User: The target is the Veg protein from Bacillota: MPDYNAIGEIKDSLEQCVGKKIKLKANGGRKKVIEKEGILENTYPSLFIIRVDESSFSQRFTFNYADVLTKTVELTLIDDKQWNLAAK

The starting nanobody, numbered sequentially along its chain, is: QVQLQESGGGLVQPGGSLRLSCAASGSVSNIVLTGWYRQAPGKQREQVATIISDGSLWYADSVKGRFTISRDNAKNTVYLQMNSLKPEDTAVYYCNAEYLIGIYLTDSSWGQGTQVTVSS

The predicted pose of the binder on its target:
């Protein structure tokens, strides 16, 4: 079980990224994987919200900070070259 | 599917107090957060206070120390106690709930709004 310092560090890091573009990859259950690009819309004391804008509608996904620590959800900041091709 | 009904708005003098109520019905067990937003004429809607299902709270800096959000789970009602009201608190106040419709996926519900006017 990760300690509360690690959760706090994840929370602090995400608070600095509100409004930024993020790629999320999450286990949706039953071998389903959720892969989306969106905006970190809000951080709250115990959870955060990512908004995914589709062409005609928006979706919101909620996660706990522990979900990041356990890699239940994986987040990558899309600032430039999130596809920067691990080939460097 | 969550329905929200606000009440408690009105006209009050500066320095006065009001308590807003937001009664929730429908799939209330799926609510992950409930909060209050406000919109003054000619301004964008802004978040005021939010309560998370685990009881943790969030407040905008402009209302800290003056407003208190609370929840009565038996009544499925969230309250906003507004003290030391200022003319700049004048706005339509909207209740909002975010609730689960999938494993992480949520949807939003909004109330119709209640007017708060702070004027001498």
């Amino acid at each position: 079980m990760p300690d509360y310092n690690a959760i706090g560090e994840i929370k602090d890091s995400l608070e600095q990224c509100v409004g930024k573009k993020i790629k999320l990859k999450a286990n949706g259950g039953r071998k389903k994987v959720i892969e989306k690009e969106g905006i970190l819309e809000n951080t709250y004391p115990s959870l955060f919200i990512i908004r995914v804008d589709e062409s005609s509608f928006s979706q919101r996904f909620t996660f706990n900070y522990a979900d990041v620590l356990t890699k239940t959800v994986e987040l990558t900041l899309i600032d430039d070259k999130q596809w920067n091709l691990a080939a460097k | 599917q969550v329905q929200l009904q606000e009440s408690g708005g009105g006209l009050v003098q500066p320095g006065g107090s009001l308590r807003l109520s937001c009664a929730a019905s429908g799939s209330v067990s799926n609510i992950v957060l409930t909060g209050w937003y406000r919109q003054a004429p000619g301004k964008q809607r802004e978040q005021v206070a939010t309560i998370i299902s685990d009881g943790s709270l969030w407040y905008a800096d402009s209302v800290k120390g003056r407003f208190t959000i609370s929840r009565d789970n038996a009544k499925n009602t969230v309250y906003l106690q507004m003290n030391s009201l200022k003319p700049e608190d004048t706005a339509v106040y909207y209740c909002n709930a975010e609730y689960l419709i999938g494993i992480y996926l949520t949807d939003s519900s909004w109330g119709q709004g209640t007017q708060v006017t702070v004027s001498s």

Model: Each effect described here is computed from a predicted structure, and neither structures nor outcomes are measured.

User: What happens with glutamine in place of the nanobody's Ile52 and tyrosine in place of its Thr106?

Model: The predicted effect is strongly negative, and no reliable pose emerges. In the parent, CDR2's Ile52 rests against target Tyr44 and Leu47, while CDR3's Thr106 hydrogen-bonds to the backbone of target Arg60 and touches Thr62. Either mutation could be responsible.

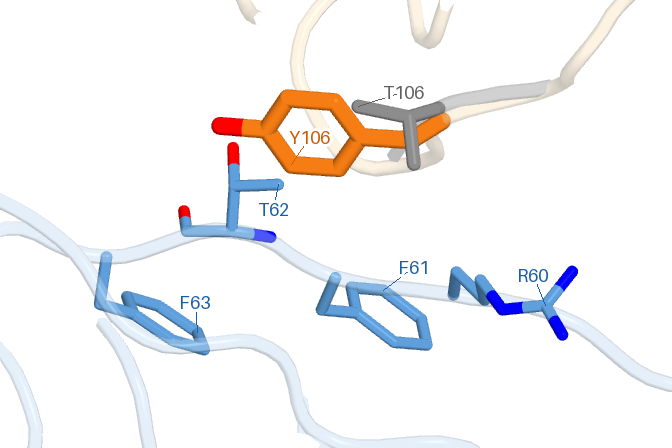
Tyrosine in place of Thr106, overlaid on the parent's pose near target Arg60 and Thr62, with the old side chain gray, the new one orange and target residues blue. In every panel, a dashed line is a polar contact in that particular model; the description keeps to bonds found in a majority of the models.

User: What about tryptophan in place of Tyr104, in CDR3?

Model: Predicted binding is essentially unchanged. The larger ring keeps the backbone hydrogen bond to target Thr62 and the contact with Phe63, but trades Phe61 for Ala26, Asn27, Gly28, Ile34 and Thr72. The nanobody's Ile103 loses target Gly28. Touching more residues brings no evident advantage.

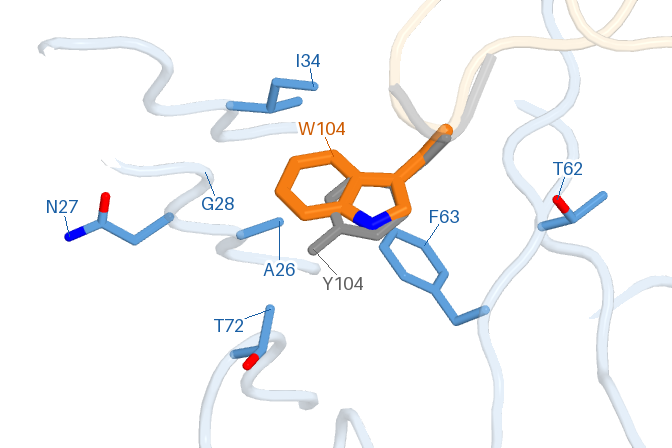
Tryptophan in place of Tyr104, with target Asn27, Ile34 and Phe63.

User: And tyrosine in place of Ile52?

Model: This alone is predicted to diminish binding sharply. The nanobody has no dependable placement, so new contacts cannot be read. A bulky ring with a polar tip may be a poor substitute for isoleucine against target Tyr44 and Leu47.

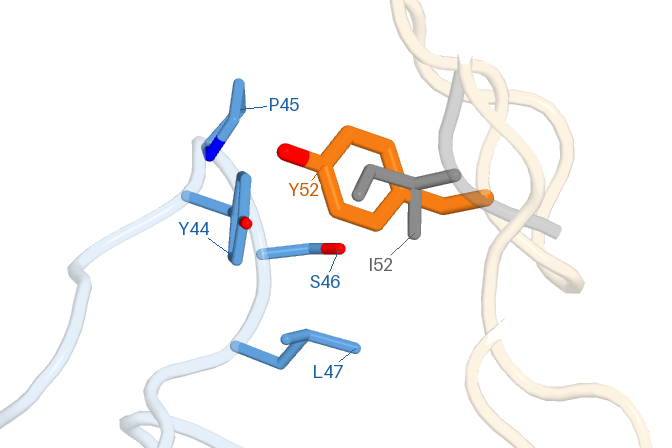
Tyrosine in place of Ile52, near target Tyr44 and Leu47.

User: How about histidine in place of Ile52, with alanine in place of Thr106?

Model: The predicted effect is again strongly negative, with an uncertain pose. Histidine brings polarity to a hydrophobic contact, and alanine removes threonine's hydroxyl beside target Arg60 and Thr62. Their contributions cannot be separated.

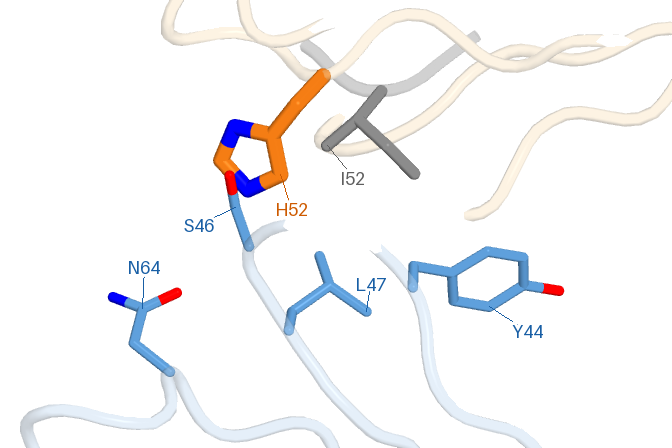
Histidine in place of Ile52, near target Tyr44 and Leu47.

User: Suppose tryptophan in place of Tyr104 comes with glutamine in place of Leu105?

Model: The pair is predicted to diminish binding. Trp104 sits as it does alone, where it is neutral, which points to the glutamine. Leu105 lies against target Gln59 and Phe61, whereas Gln105 keeps only Phe61. The nanobody's Ser56 also loses its hydrogen bond to target Ser46.

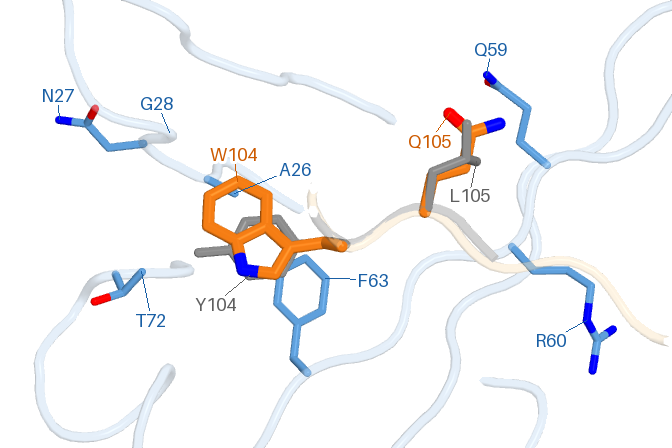
Tryptophan in place of Tyr104 and glutamine in place of Leu105, with target Asn27, Gln59 and Phe63.

User: What of threonine in place of Ser56 and proline in place of Leu105?

Model: A large negative effect is predicted, without a trustworthy pose. In the parent, CDR2's Ser56 touches target Pro45 and hydrogen-bonds to Ser46. Proline might distort the CDR3 stretch whose backbone pairs with the target's strand, though neither mutation is tested alone.

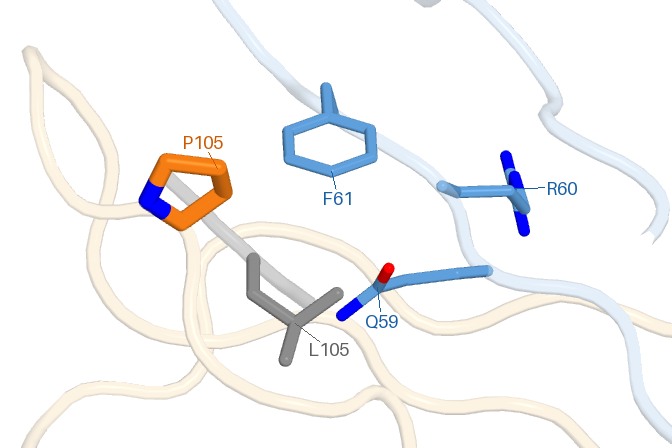
Proline in place of Leu105, near target Gln59 and Phe61.

User: And isoleucine in place of Leu105?

Model: The predicted effect is neutral. Isoleucine keeps target Phe61 and loses Gln59, while the nanobody's Val32 picks up target Leu47. Losing Gln59 is therefore not necessarily costly, and may not explain the glutamine result.

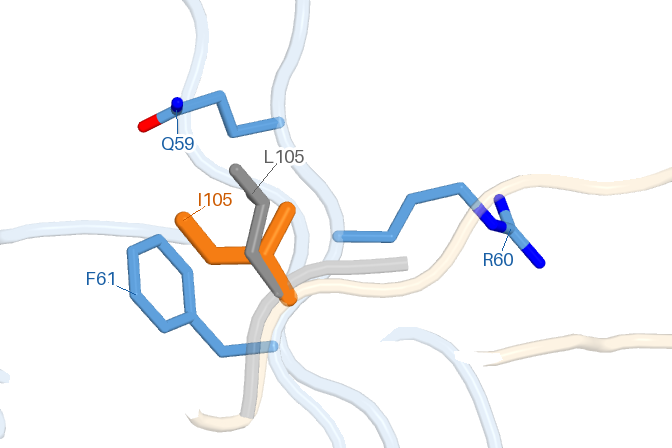
Isoleucine in place of Leu105, beside target Gln59 and Phe61.

User: What comes of glutamate in place of Asp54 and arginine in place of Tyr104?

Model: Together they are predicted to diminish binding greatly. Glu54, in CDR2, preserves the hydrogen bond to target Ser46. Arg104 keeps target Thr62 and Phe63 and forms a salt bridge with Asp67, but loses Phe61, and the nanobody's Ile103 leaves target Gly28. The salt bridge may not repay the missing ring, although Glu54 could also contribute.

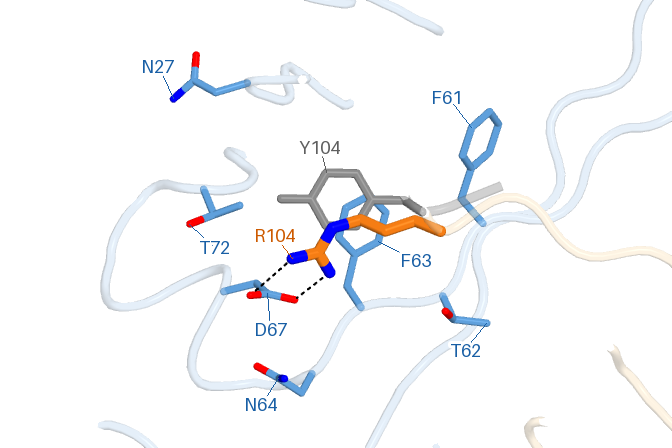
Arginine in place of Tyr104, with target Phe61, Phe63 and Asp67.

User: What about glutamate in place of Leu105?

Model: This is predicted to boost binding, and the variant becomes the parent. Glutamate retains leucine's contacts with target Gln59 and Phe61 and adds a hydrogen bond to Gln59. The nanobody's Val32 also meets target Leu47. Since glutamine does not help, the negative charge may matter.

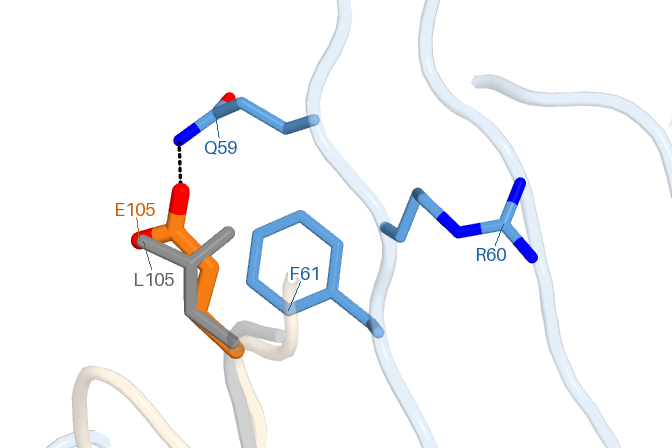
Glutamate in place of Leu105, beside target Gln59 and Phe61.

User: How do proline in place of Asp54 and phenylalanine in place of Leu57 fare?

Model: Their predicted effect is strongly negative. Pro54 loses the hydrogen bond to target Ser46 and finds no stable contact, while CDR2's residue 57 only grazes target Pro45 either way. Nanobody Gln47 gains a bond to target Tyr44, but Val32 loses target Leu47. Proline seems the likelier cause.

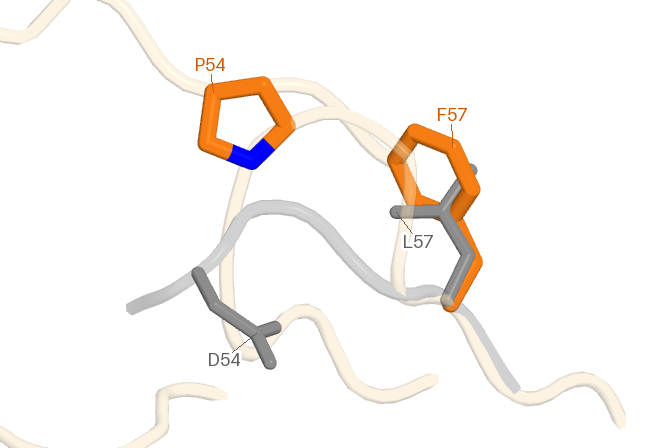
Proline in place of Asp54 and phenylalanine in place of Leu57, with the parent overlaid on the new pose and no target residue near enough to draw.

User: And tyrosine in place of Glu105?

Model: It is predicted to diminish binding steeply. Tyrosine still lies against target Gln59 and Phe61, but the charge and the hydrogen bond to Gln59 go, as does the nanobody's Val32 contact. Its Gln47 and Thr106 gain hydrogen bonds, so contacts only partly explain so large a drop.

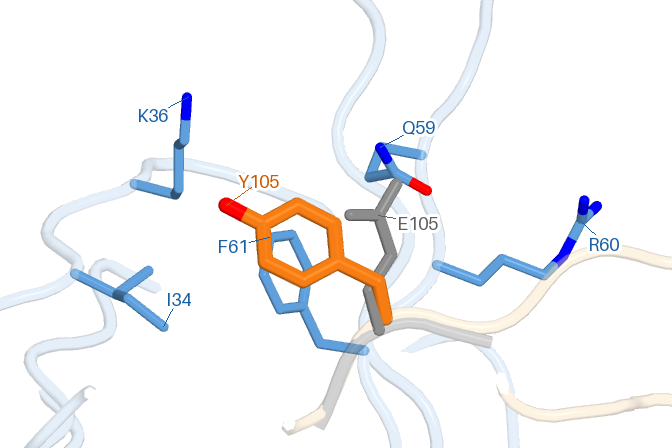
Tyrosine in place of Glu105, with target Gln59 and Phe61.

User: What about tyrosine in place of Asp54 with proline in place of Thr106?

Model: The predicted effect is heavily negative, leaving no credible pose. Tyrosine removes the carboxylate that bonds to target Ser46. Proline lacks an amide hydrogen, which could break the backbone pairing with target Arg60. Either might suffice.

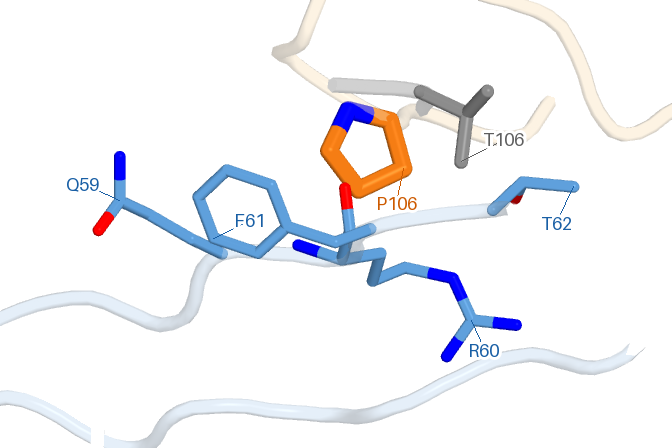
Proline in place of Thr106, overlaid on the parent's pose near target Arg60 and Thr62.

User: And asparagine in place of Asp54 with tyrosine in place of Ser56?

Model: Here too the prediction is a large negative effect. Asn54 still hydrogen-bonds to target Ser46, but Tyr56 replaces serine's bond to that residue with packing against it and Pro45. The nanobody's Val32 loses target Leu47. The lost charge or the added bulk could be at fault.

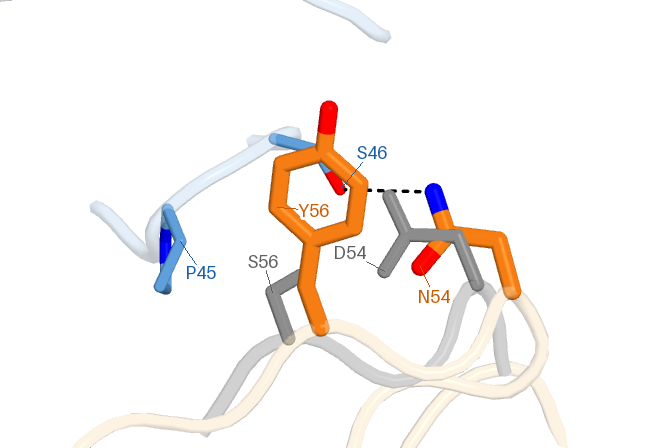
Asparagine in place of Asp54 and tyrosine in place of Ser56, beside target Pro45 and Ser46.

User: What happens with valine in place of Ile52 and isoleucine in place of Thr106?

Model: The predicted effect is positive, making this the parent, with Glu105 retained. Val52 keeps target Leu47 and swaps Tyr44 for Pro45. Ile106 gives up threonine's hydrogen bond to target Thr62 but keeps the backbone bond to Arg60 and nestles against Ile49, Arg60 and Thr62. The nanobody's Tyr104 gains target Ile34, Phe61 and a bond to the Asn27 backbone. Better hydrophobic packing is a plausible reason, with the credit belonging to the pair.

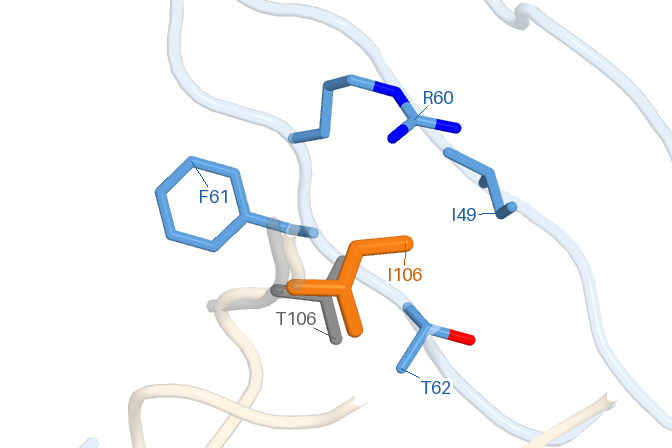
Isoleucine in place of Thr106, among target Ile49, Arg60 and Thr62.

User: How about tyrosine in place of Leu33, in CDR1, and valine in place of Ile103, in CDR3?

Model: They are predicted to diminish binding. Tyr33 adds target Ile49 to leucine's Tyr44 and Leu47, but nanobody Val32, Val52 and Glu98 lose target Leu47, Pro45 and Ile49, respectively. Val103 gives up a faint contact with target Gly28. The ring may be crowding out its neighbors.

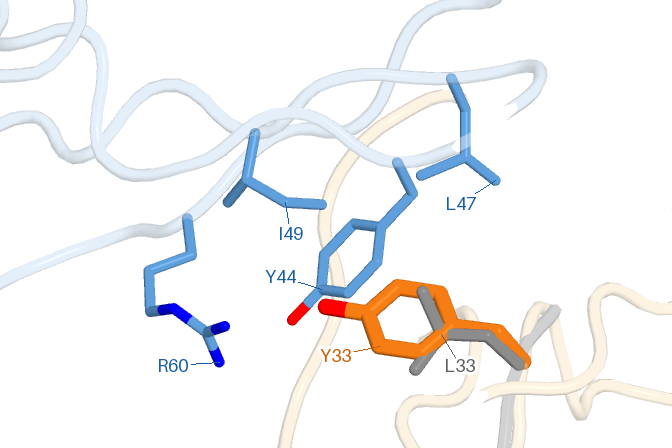
Tyrosine in place of Leu33, near target Tyr44, Leu47 and Ile49.

User: And valine in place of Ile103 with phenylalanine in place of Tyr104?

Model: Predicted binding holds about level. Val103 just brushes target Gly28. Phe104 loses target Ile34 and the hydrogen bond to Asn27, but keeps Phe61, Thr62 and Phe63 and lies against Ala26, Asn27 and Thr72. The hydroxyl appears dispensable, and valine's tolerance here casts suspicion on Tyr33 in the previous round.

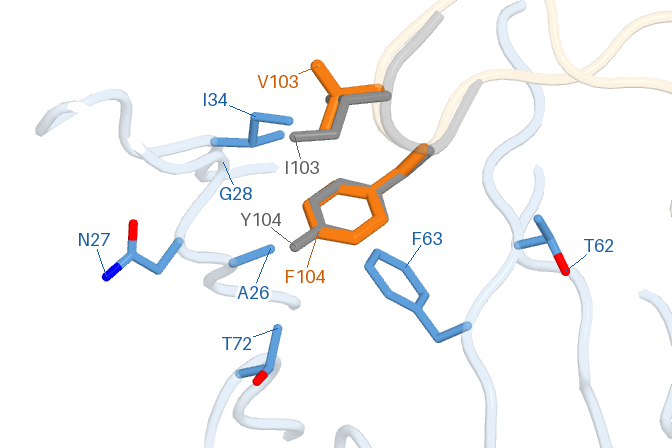
Valine in place of Ile103 and phenylalanine in place of Tyr104, with target Asn27, Gly28 and Phe63.

User: What about threonine in place of Leu57?

Model: The predicted effect is negligible. Both side chains only skim target Pro45, suggesting a peripheral position. The nanobody's Tyr37 loses its hydrogen bond to target Tyr44 without apparent cost.

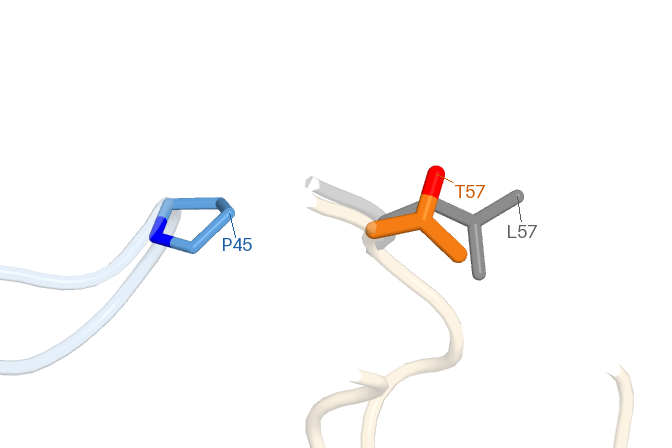
Threonine in place of Leu57, near target Pro45.

User: And phenylalanine in place of Val52?

Model: Its predicted effect is negative. The ring keeps target Pro45 and Leu47 and adds Tyr44, which nanobody Gln47 also engages. However, nanobody Tyr37 and Thr50 lose that tyrosine, and Leu33 loses target Leu47. The bulk probably displaces neighboring contacts.

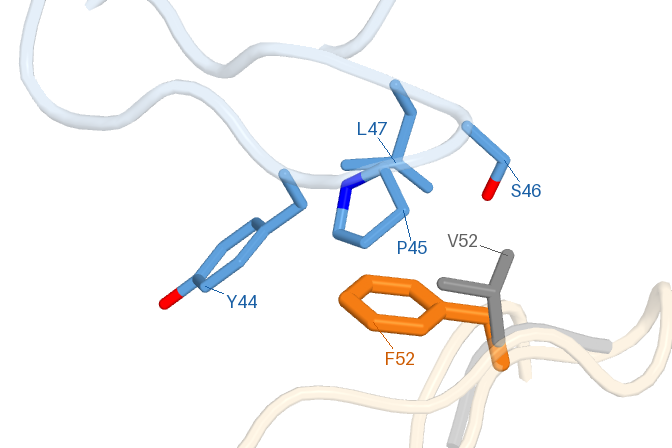
Phenylalanine in place of Val52, with target Tyr44, Pro45 and Leu47.

User: Which design comes out best?

Model: The one carrying Val52, Glu105 and Ile106. Its modelled interface is confident, and its predicted binding is far better than the start's: QVQLQESGGGLVQPGGSLRLSCAASGSVSNIVLTGWYRQAPGKQREQVATIVSDGSLWYADSVKGRFTISRDNAKNTVYLQMNSLKPEDTAVYYCNAEYLIGIYEIDSSWGQGTQVTVSS

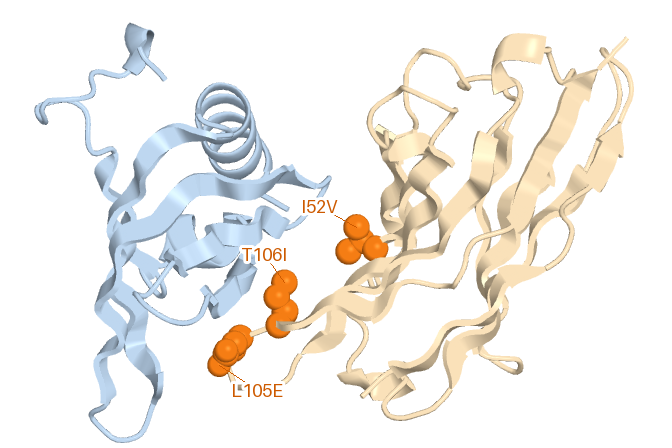
The final complex, with the target pale blue, the nanobody pale orange and the mutated side chains as orange spheres.

User: What does this target want from a binder?

Model: The predictions favor two areas of contact. In one, CDR3 residues 104 and 106 pair through their backbones with target Thr62 and Arg60. Position 104 suits an aromatic ring against target Phe63, and 106 accommodates isoleucine reaching target Ile49. Glutamate does best at 105, although its hydrogen bond to target Gln59 is absent from the final model. Nanobody Glu98 and Ser108 also engage target Arg60.

In the other, compact hydrophobic residues at 32, 33 and 52 cover target Tyr44, Pro45 and Leu47, while nanobody Asp54 bonds to target Ser46. Positions 57 and 103 seem more forgiving.

The predictions disfavor aromatic residues at 52 and 105, and probably glutamine at 105. From paired mutations only, they also warn against polar residues at 52, tyrosine at 33, arginine at 104, proline at 105 or 106, and replacing Asp54 or Ser56.